# Designing a minibinder around TsaE's loop phenylalanine

A phenylalanine sits in a loop of TsaE, offering a binder an aromatic ring to rest against. Our target is this tRNA threonylcarbamoyladenosine biosynthesis protein, from the Terrabacteria group, and our binder has 70 residues and three helices.

Target sequence: MASDAVGAVSLVAATPDEMVRLGQRMGALLAAGDLVLLYGDLGAGKTTLVKGIALGLGVADQVASPTFALIHLHRGRVALCHVDLYRLDSADQLEPLGLEECLEGDAVTVVEWPEIASDWLPPCRLEVRISLAEGADVADEAVDATPRLVEITGRGARMQSLVKELANAGAGA

Starting binder: QEFDSEAAKEVFRQAVKADAAAKLDEGELVDEETVRFLERALERQRASGKASEQMIVLFEAQIEIYREHL

Folding the sequences together gives this model.
Amino acid sequence: MASDAVGAVSLVAATPDEMVRLGQRMGALLAAGDLVLLYGDLGAGKTTLVKGIALGLGVADQVASPTFALIHLHRGRVALCHVDLYRLDSADQLEPLGLEECLEGDAVTVVEWPEIASDWLPPCRLEVRISLAEGADVADEAVDATPRLVEITGRGARMQSLVKELANAGAGA
Amino acid sequence: QEFDSEAAKEVFRQAVKADAAAKLDEGELVDEETVRFLERALERQRASGKASEQMIVLFEAQIEIYREHL
Repeated sequence: MASDAVGAVSLVAATPDEMVRLGQRMGALLAAGDLVLLYGDLGAGKTTLVKGIALGLGVADQVASPTFALIHLHRGRVALCHVDLYRLDSADQLEPLGLEECLEGDAVTVVEWPEIASDWLPPCRLEVRISLAEGADVADEAVDATPRLVEITGRGARMQSLVKELANAGAGA
Repeated sequence: QEFDSEAAKEVFRQAVKADAAAKLDEGELVDEETVRFLERALERQRASGKASEQMIVLFEAQIEIYREHL
């Protein structure tokens, strides 16, 4: 039995600027209450994509890579709740964070390192997986220049429709 | 997620404060509503019994810097 994978697209972001533009297109389509889960290794481009999403949501302030803080709220045309779960090591830590205020509020919630929380979080969401392009053997120094494969899956009818719009426009447009 | 010593706790607290201050200096905006959100989260963490000492210190230090900024 097939899952909701019908709403899926694979795109290539050849440069960090293309990743930002992809994020900007996503942010223009996202609405209050939407949830985005970002998967990928350290340095894959998750925060670069979030910077783009913030631009699409009309966020005026700087979006930085979370280092210690777990939750950042940004004001914009649509608010952004930027969550980074990297420092969590147990699902028991999720409830005390109070993510429900973001999820139930007027914000788009974007979660980096969501693995520990994926079963806890609402099922209607975008799932975005960022990896290096197939076959790349990249030294640390060259990693920022390497194209990224961006796999986007929409769970639920609204998110599936959003993915179809992203697929029609492509990553670089 | 407990600190080995009071000295280790203080080192971590100062690192969190420096990080929060640097982000404000780089253009992160903060307002009263944002800080109140963090304060509610800290209250929940203290009440839950599930938060680590590191999580408690993290929120305390971040809130301190934001309140000083406002």

That phenylalanine is TsaE's F68. The site also includes a strand carrying I71, H72 and L73, helical residues around L97 and E101, and the charged loop residues D61 and R75.

All structures and outcomes here come from a structural model and have not been verified by experiment. Each candidate makes replacements in the best design so far and is compared with it.

## Helix 2 and the loop before it

Problem: What does F37->K do in the binder's helix 2?

Solution: It gives a predicted loss. F37 lies against TsaE's I71, L73, E101 and C102, and with lysine the model cannot place the binder reliably. This largely greasy patch probably needs a hydrophobic partner.

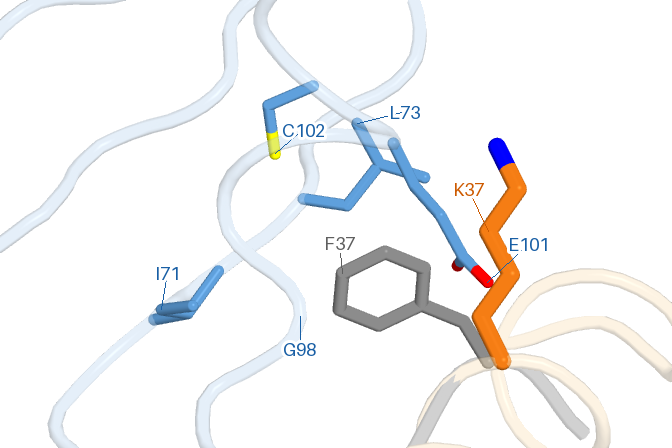
F37->K beside TsaE's I71, L73, E101 and C102, with the old side chain gray, the new one orange and target residues blue. Here and below, any dashes link polar atoms that lie close in one sampled model; the text follows the consensus of the predictions, so the two can differ.

Problem: How does reversing a loop charge with D31->R fare?

Solution: A gain is predicted, and R31 is carried forward. Aspartate pairs with TsaE's R75, whereas arginine forms a salt bridge to TsaE's D61. That bridge and new contacts elsewhere, including binder T34 against target H72, may outweigh having a like charge beside R75.

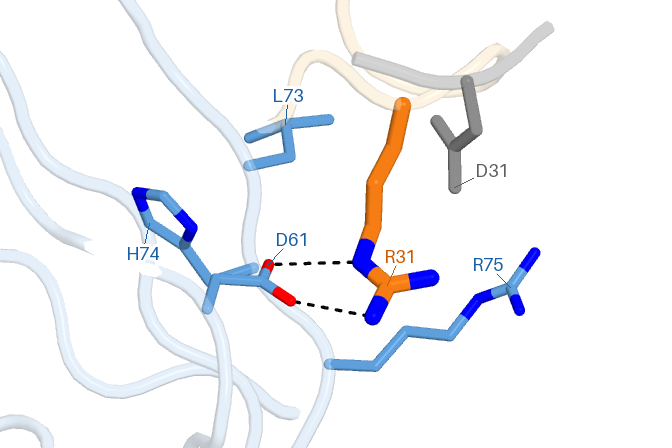
D31->R near TsaE's D61 and R75, with the old binder overlaid on the new pose.

Problem: What about R31->D + A41->Q, in the loop and helix 2?

Solution: The pair brings a predicted loss. Q41 trades alanine's contact with TsaE's L97 for contact with G98 and a hydrogen bond to E101, while D31 gives up the bridge to target D61. Either replacement could be responsible.

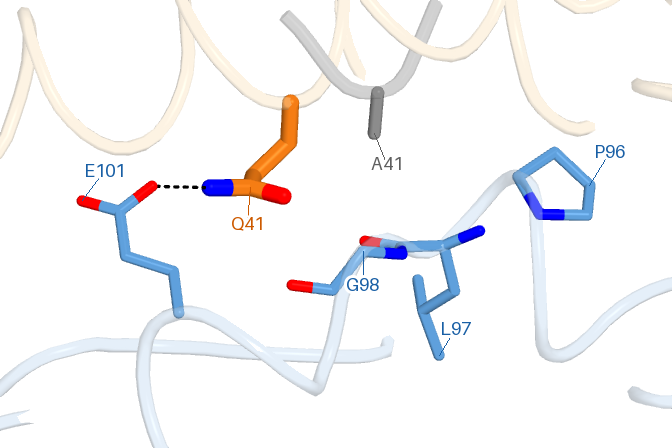
A41->Q near TsaE's P96, L97, G98 and E101.

Problem: What happens when L29->A shortens a loop side chain?

Solution: The predicted loss is large. Leucine rests against TsaE's D61, but alanine makes no lasting contact. Binder E28 also lets go of target H72, and R31 loses its bridge, suggesting that leucine steadies the whole loop.

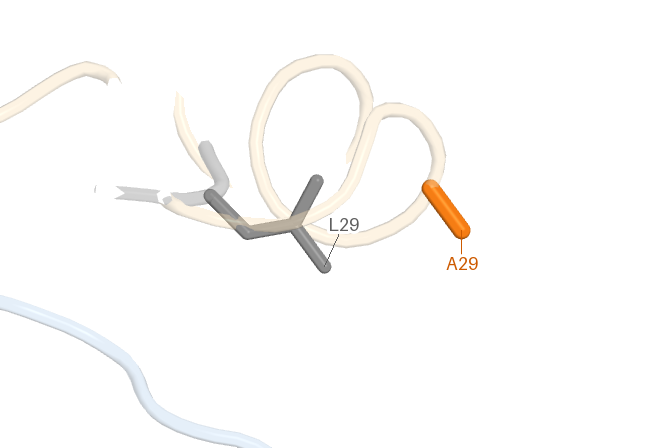
L29->A, with the old binder overlaid on the new pose and no target residue near enough to draw.

## Across the three helices

Problem: How do D19->T + M55->T fare in helices 1 and 3?

Solution: Together they give a predicted loss. T19 still touches TsaE's F68 but drops the hydrogen bond to T67. T55 hydrogen-bonds to target Q93 but lacks methionine's contact with L88. Binder F12 and A15 also leave F68, so reduced hydrophobic contact may be the cost.

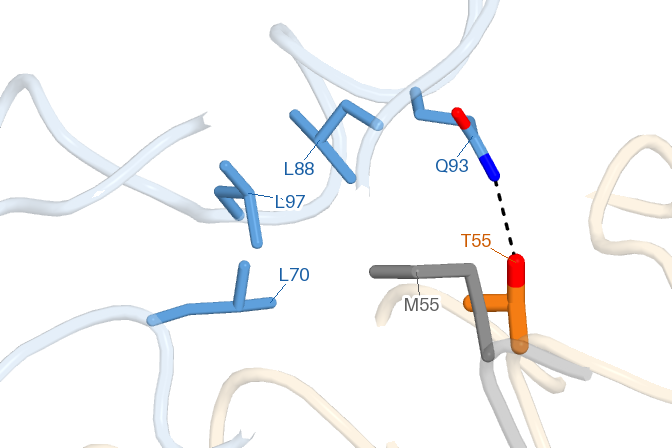
M55->T near TsaE's L70, L88, Q93 and L97.

Problem: What follows from T34->D in helix 2?

Solution: A large loss is predicted. Threonine touches TsaE's H72 and hydrogen-bonds to the backbone of L73; with aspartate, no trustworthy arrangement emerges. Aspartate's charge may be costly to bury, and it cannot donate a hydrogen bond as threonine does.

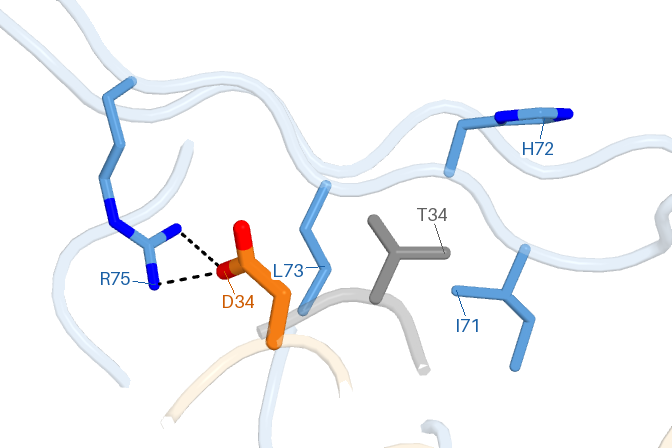
T34->D near TsaE's I71, H72, L73 and R75.

Problem: What if V16->F + Y66->T add a ring to helix 1 and remove one from helix 3?

Solution: The result is a large predicted loss. F16 touches TsaE's F68 as valine does, but binder F12 and A15 no longer do. T66 loses tyrosine's hydrogen bond to target H72. Crowding and the missing bond are both plausible causes.

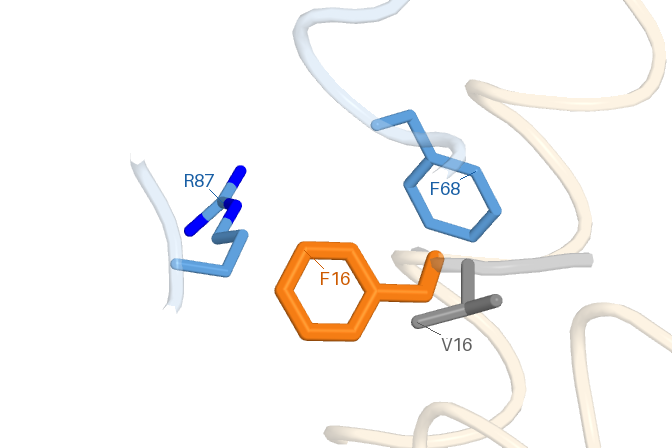
V16->F near TsaE's F68 and R87.

## Around H72, R87 and F68

Problem: What do E28->L + Q54->E do in the loop and helix 3?

Solution: They deliver a large predicted gain, and both are kept. L28 lies against TsaE's A64 and H72, giving up glutamate's hydrogen bond to the histidine. E54 turns a glancing contact with target R87 into a salt bridge. A greasy contact and a matched charge both make chemical sense, but their shares cannot be separated.

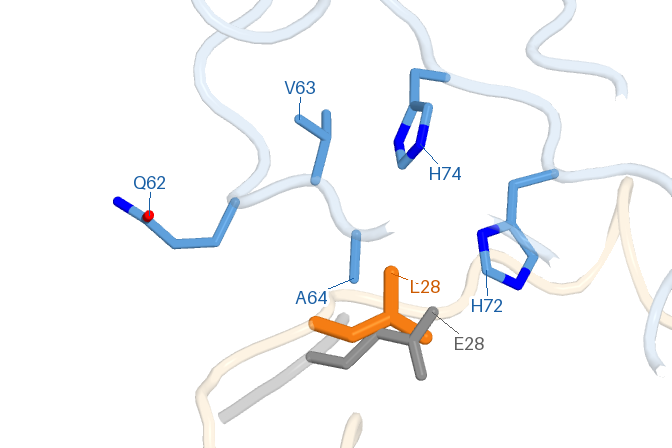
E28->L near TsaE's V63, A64, H72 and H74.

Problem: How about V16->I + E54->W, in helices 1 and 3?

Solution: This candidate shows a predicted loss. Tryptophan reaches TsaE's L70 and L88 but sacrifices the R87 bridge. I16 stays on target F68, while binder F12 comes off it. The added hydrophobic bulk apparently fails to repay what is lost.

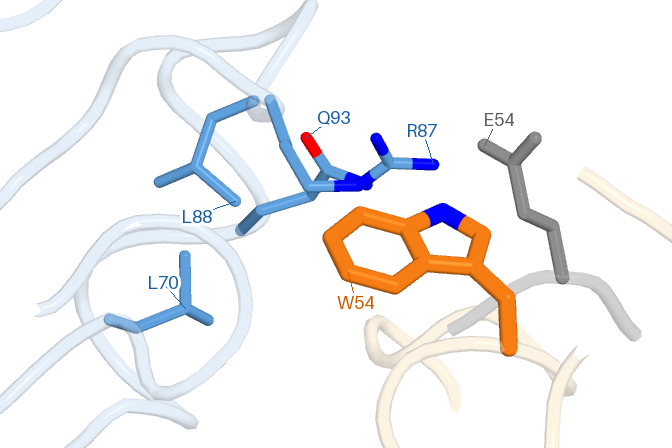
E54->W near TsaE's L70, R87, L88 and Q93.

Problem: What is the effect of L38->S in helix 2?

Solution: The model predicts a large loss. Leucine only grazes TsaE's A69 and I71, and serine makes no stable contact. So small a difference hardly explains the result; leucine may support the binder's own core.

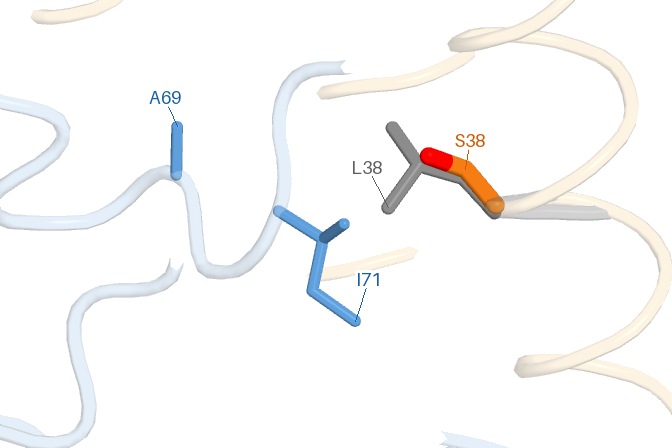
L38->S near TsaE's A69 and I71.

Problem: What does V16->Y do alone in helix 1?

Solution: It produces a large predicted loss. Tyrosine still meets TsaE's F68, but binder F12 loses that ring, and binder D19 and K23 lose target T67. Every larger residue tried here coincides with F12 leaving F68, which suggests limited room.

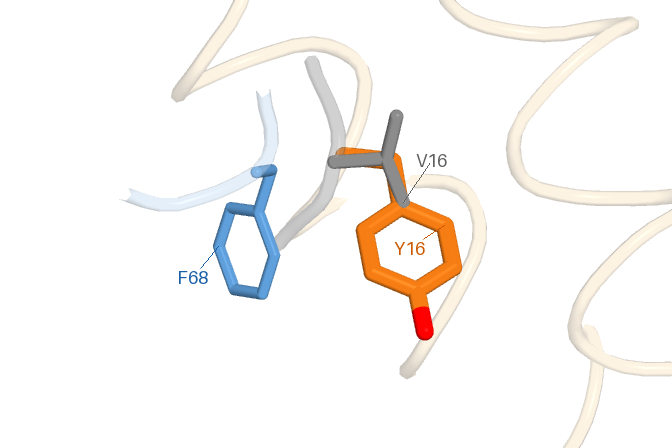
V16->Y beside TsaE's F68.

## The connecting loop and helix 3

Problem: How does R31->D fare on its own in the current loop?

Solution: A large predicted loss follows. Aspartate bridges to TsaE's R75 in place of D61, while binder E33 and T34 lose target L73 and H72, respectively. Pairing with R75 from here seems to seat the neighboring helix less well.

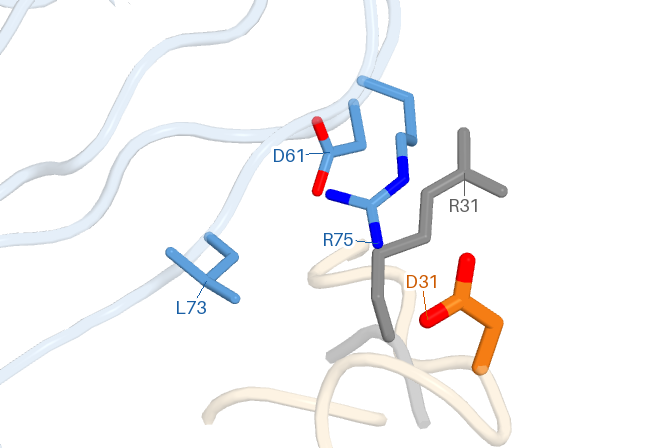
R31->D near TsaE's D61, L73 and R75.

Problem: What comes of L29->M + L58->Y, in the loop and helix 3?

Solution: Their predicted loss is large. Y58 adds hydrogen bonds to TsaE's backbone from F68 to L70, but binder Y66 loses contact with target A69 and H72. M29 still touches target D61 but loses the backbone bond to TsaE's Q62. The new bonds may come at the expense of fit elsewhere.

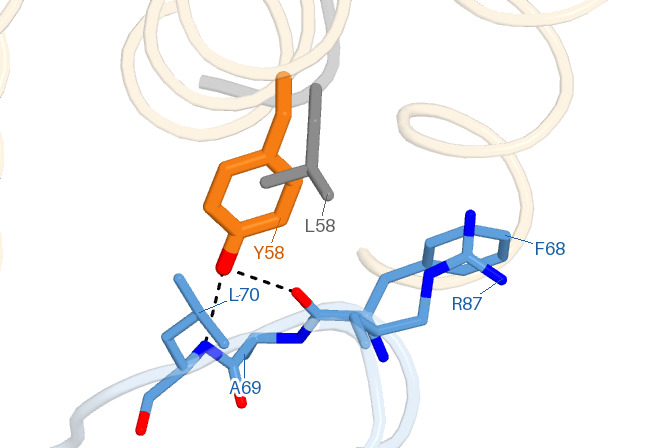
L58->Y near TsaE's F68, A69, L70 and R87.

Problem: What changes with F59->V in helix 3?

Solution: The outcome is a predicted loss. Phenylalanine spans TsaE's L70 and L97, whereas valine just brushes L70. The shorter side chain probably leaves this hydrophobic patch underfilled.

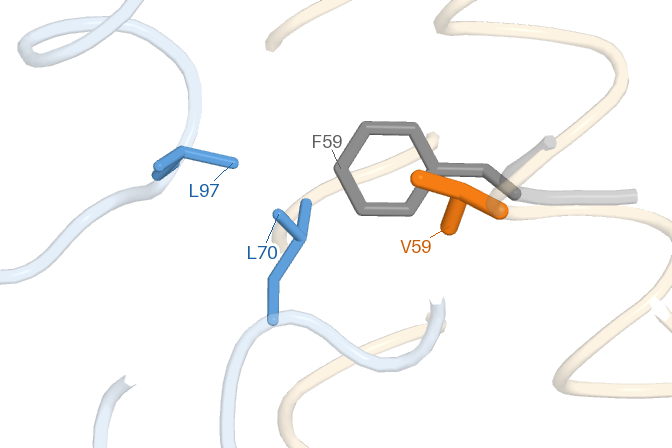
F59->V near TsaE's L70 and L97.

Problem: How does a neutral ring, R31->Y, fare in the loop?

Solution: It comes with a large predicted loss. Tyrosine leans on TsaE's R75 but cannot form the salt bridge to D61, and binder E33 and T34 again lose their strand contacts. Removing the like charge beside R75 appears insufficient.

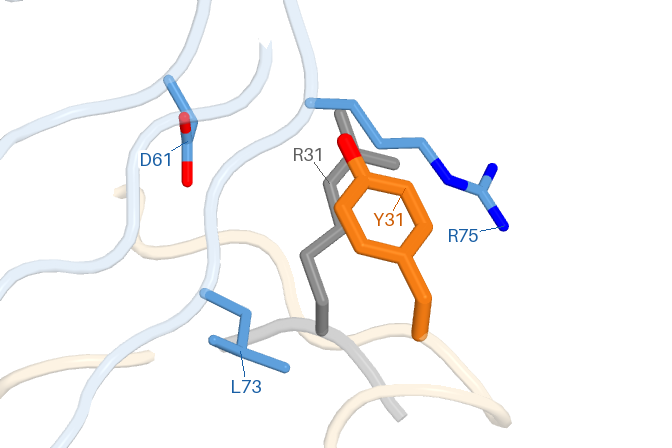
R31->Y near TsaE's D61, L73 and R75.

## Helix 1 and its adjoining loop

Problem: What does K23->Y do in helix 1?

Solution: It earns a predicted gain and is retained. Lysine touches TsaE's A64 and hydrogen-bonds to T67. Tyrosine instead bonds to A64's backbone and lies against A64, P66 and H72. That broader fit probably compensates for binder R31 losing its bridge to target D61.

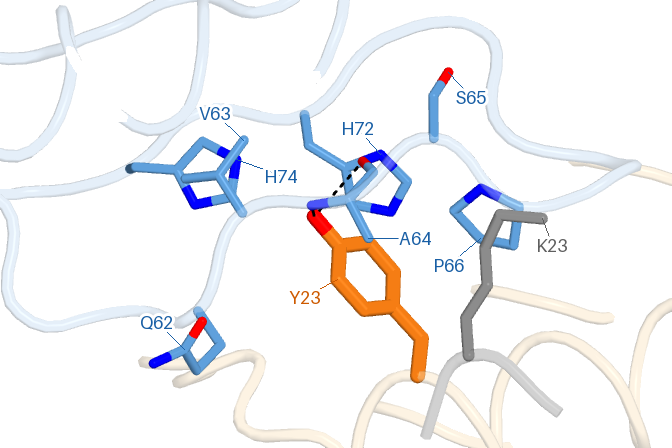
K23->Y near TsaE's A64, S65, P66 and H72.

Problem: And L29->K in the loop?

Solution: A loss is predicted. Lysine touches TsaE's D61 without forming a salt bridge, and loses leucine's contact with A60 and backbone bond to D61. Although binder R31 regains its bridge, Y23 and G27 lose hydrogen bonds to the target backbone. Leucine again seems to position the loop better.

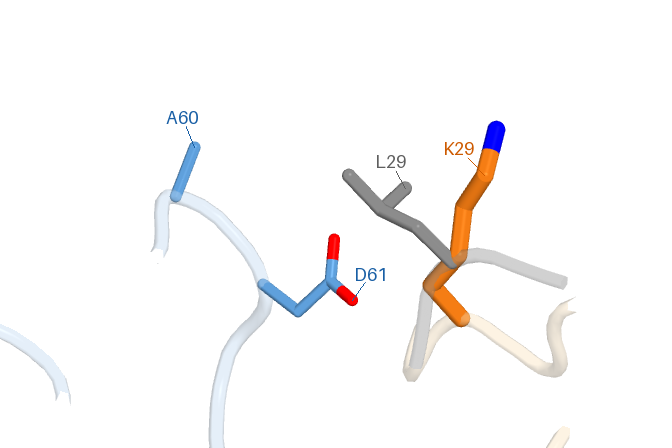
L29->K near TsaE's A60 and D61.

## What TsaE wants from a binder

The best design overall carries K23->Y + E28->L + D31->R + Q54->E. It shows a large predicted gain over the start, with a confidently modelled interface.

Final binder: QEFDSEAAKEVFRQAVKADAAAYLDEGLLVREETVRFLERALERQRASGKASEEMIVLFEAQIEIYREHL

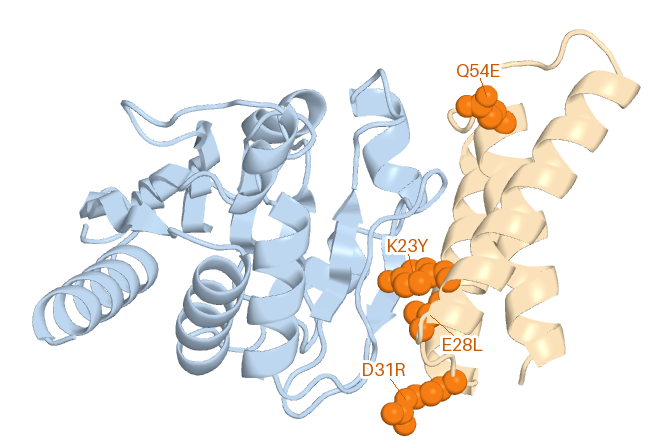
The final complex, with TsaE pale blue, the binder pale orange and side chains that differ from the start as orange spheres.

The predictions favor a hydrophobic center: binder F37 against target I71 and L73, F59 against L97, and L38 and neutral T34 along the strand. Around TsaE's F68, they favor a compact V16 that leaves room for binder F12, A15 and D19.

At the rim, they favor binder Y23 reaching the target's backbone, L29 holding the loop, and arginine at 31, although its salt bridge is absent from the final model. L28 and E54 are supported as a pair. Binder R40 and R44 complement TsaE's E101, and E33 complements R75, though these are untested.

The predictions argue against charge at binder positions 34 and 37, rings at 16, smaller side chains at 29, 38 and 59, and aspartate or tyrosine at 31. A new hydrogen bond or salt bridge is no guarantee of a predicted gain when neighboring contacts give way.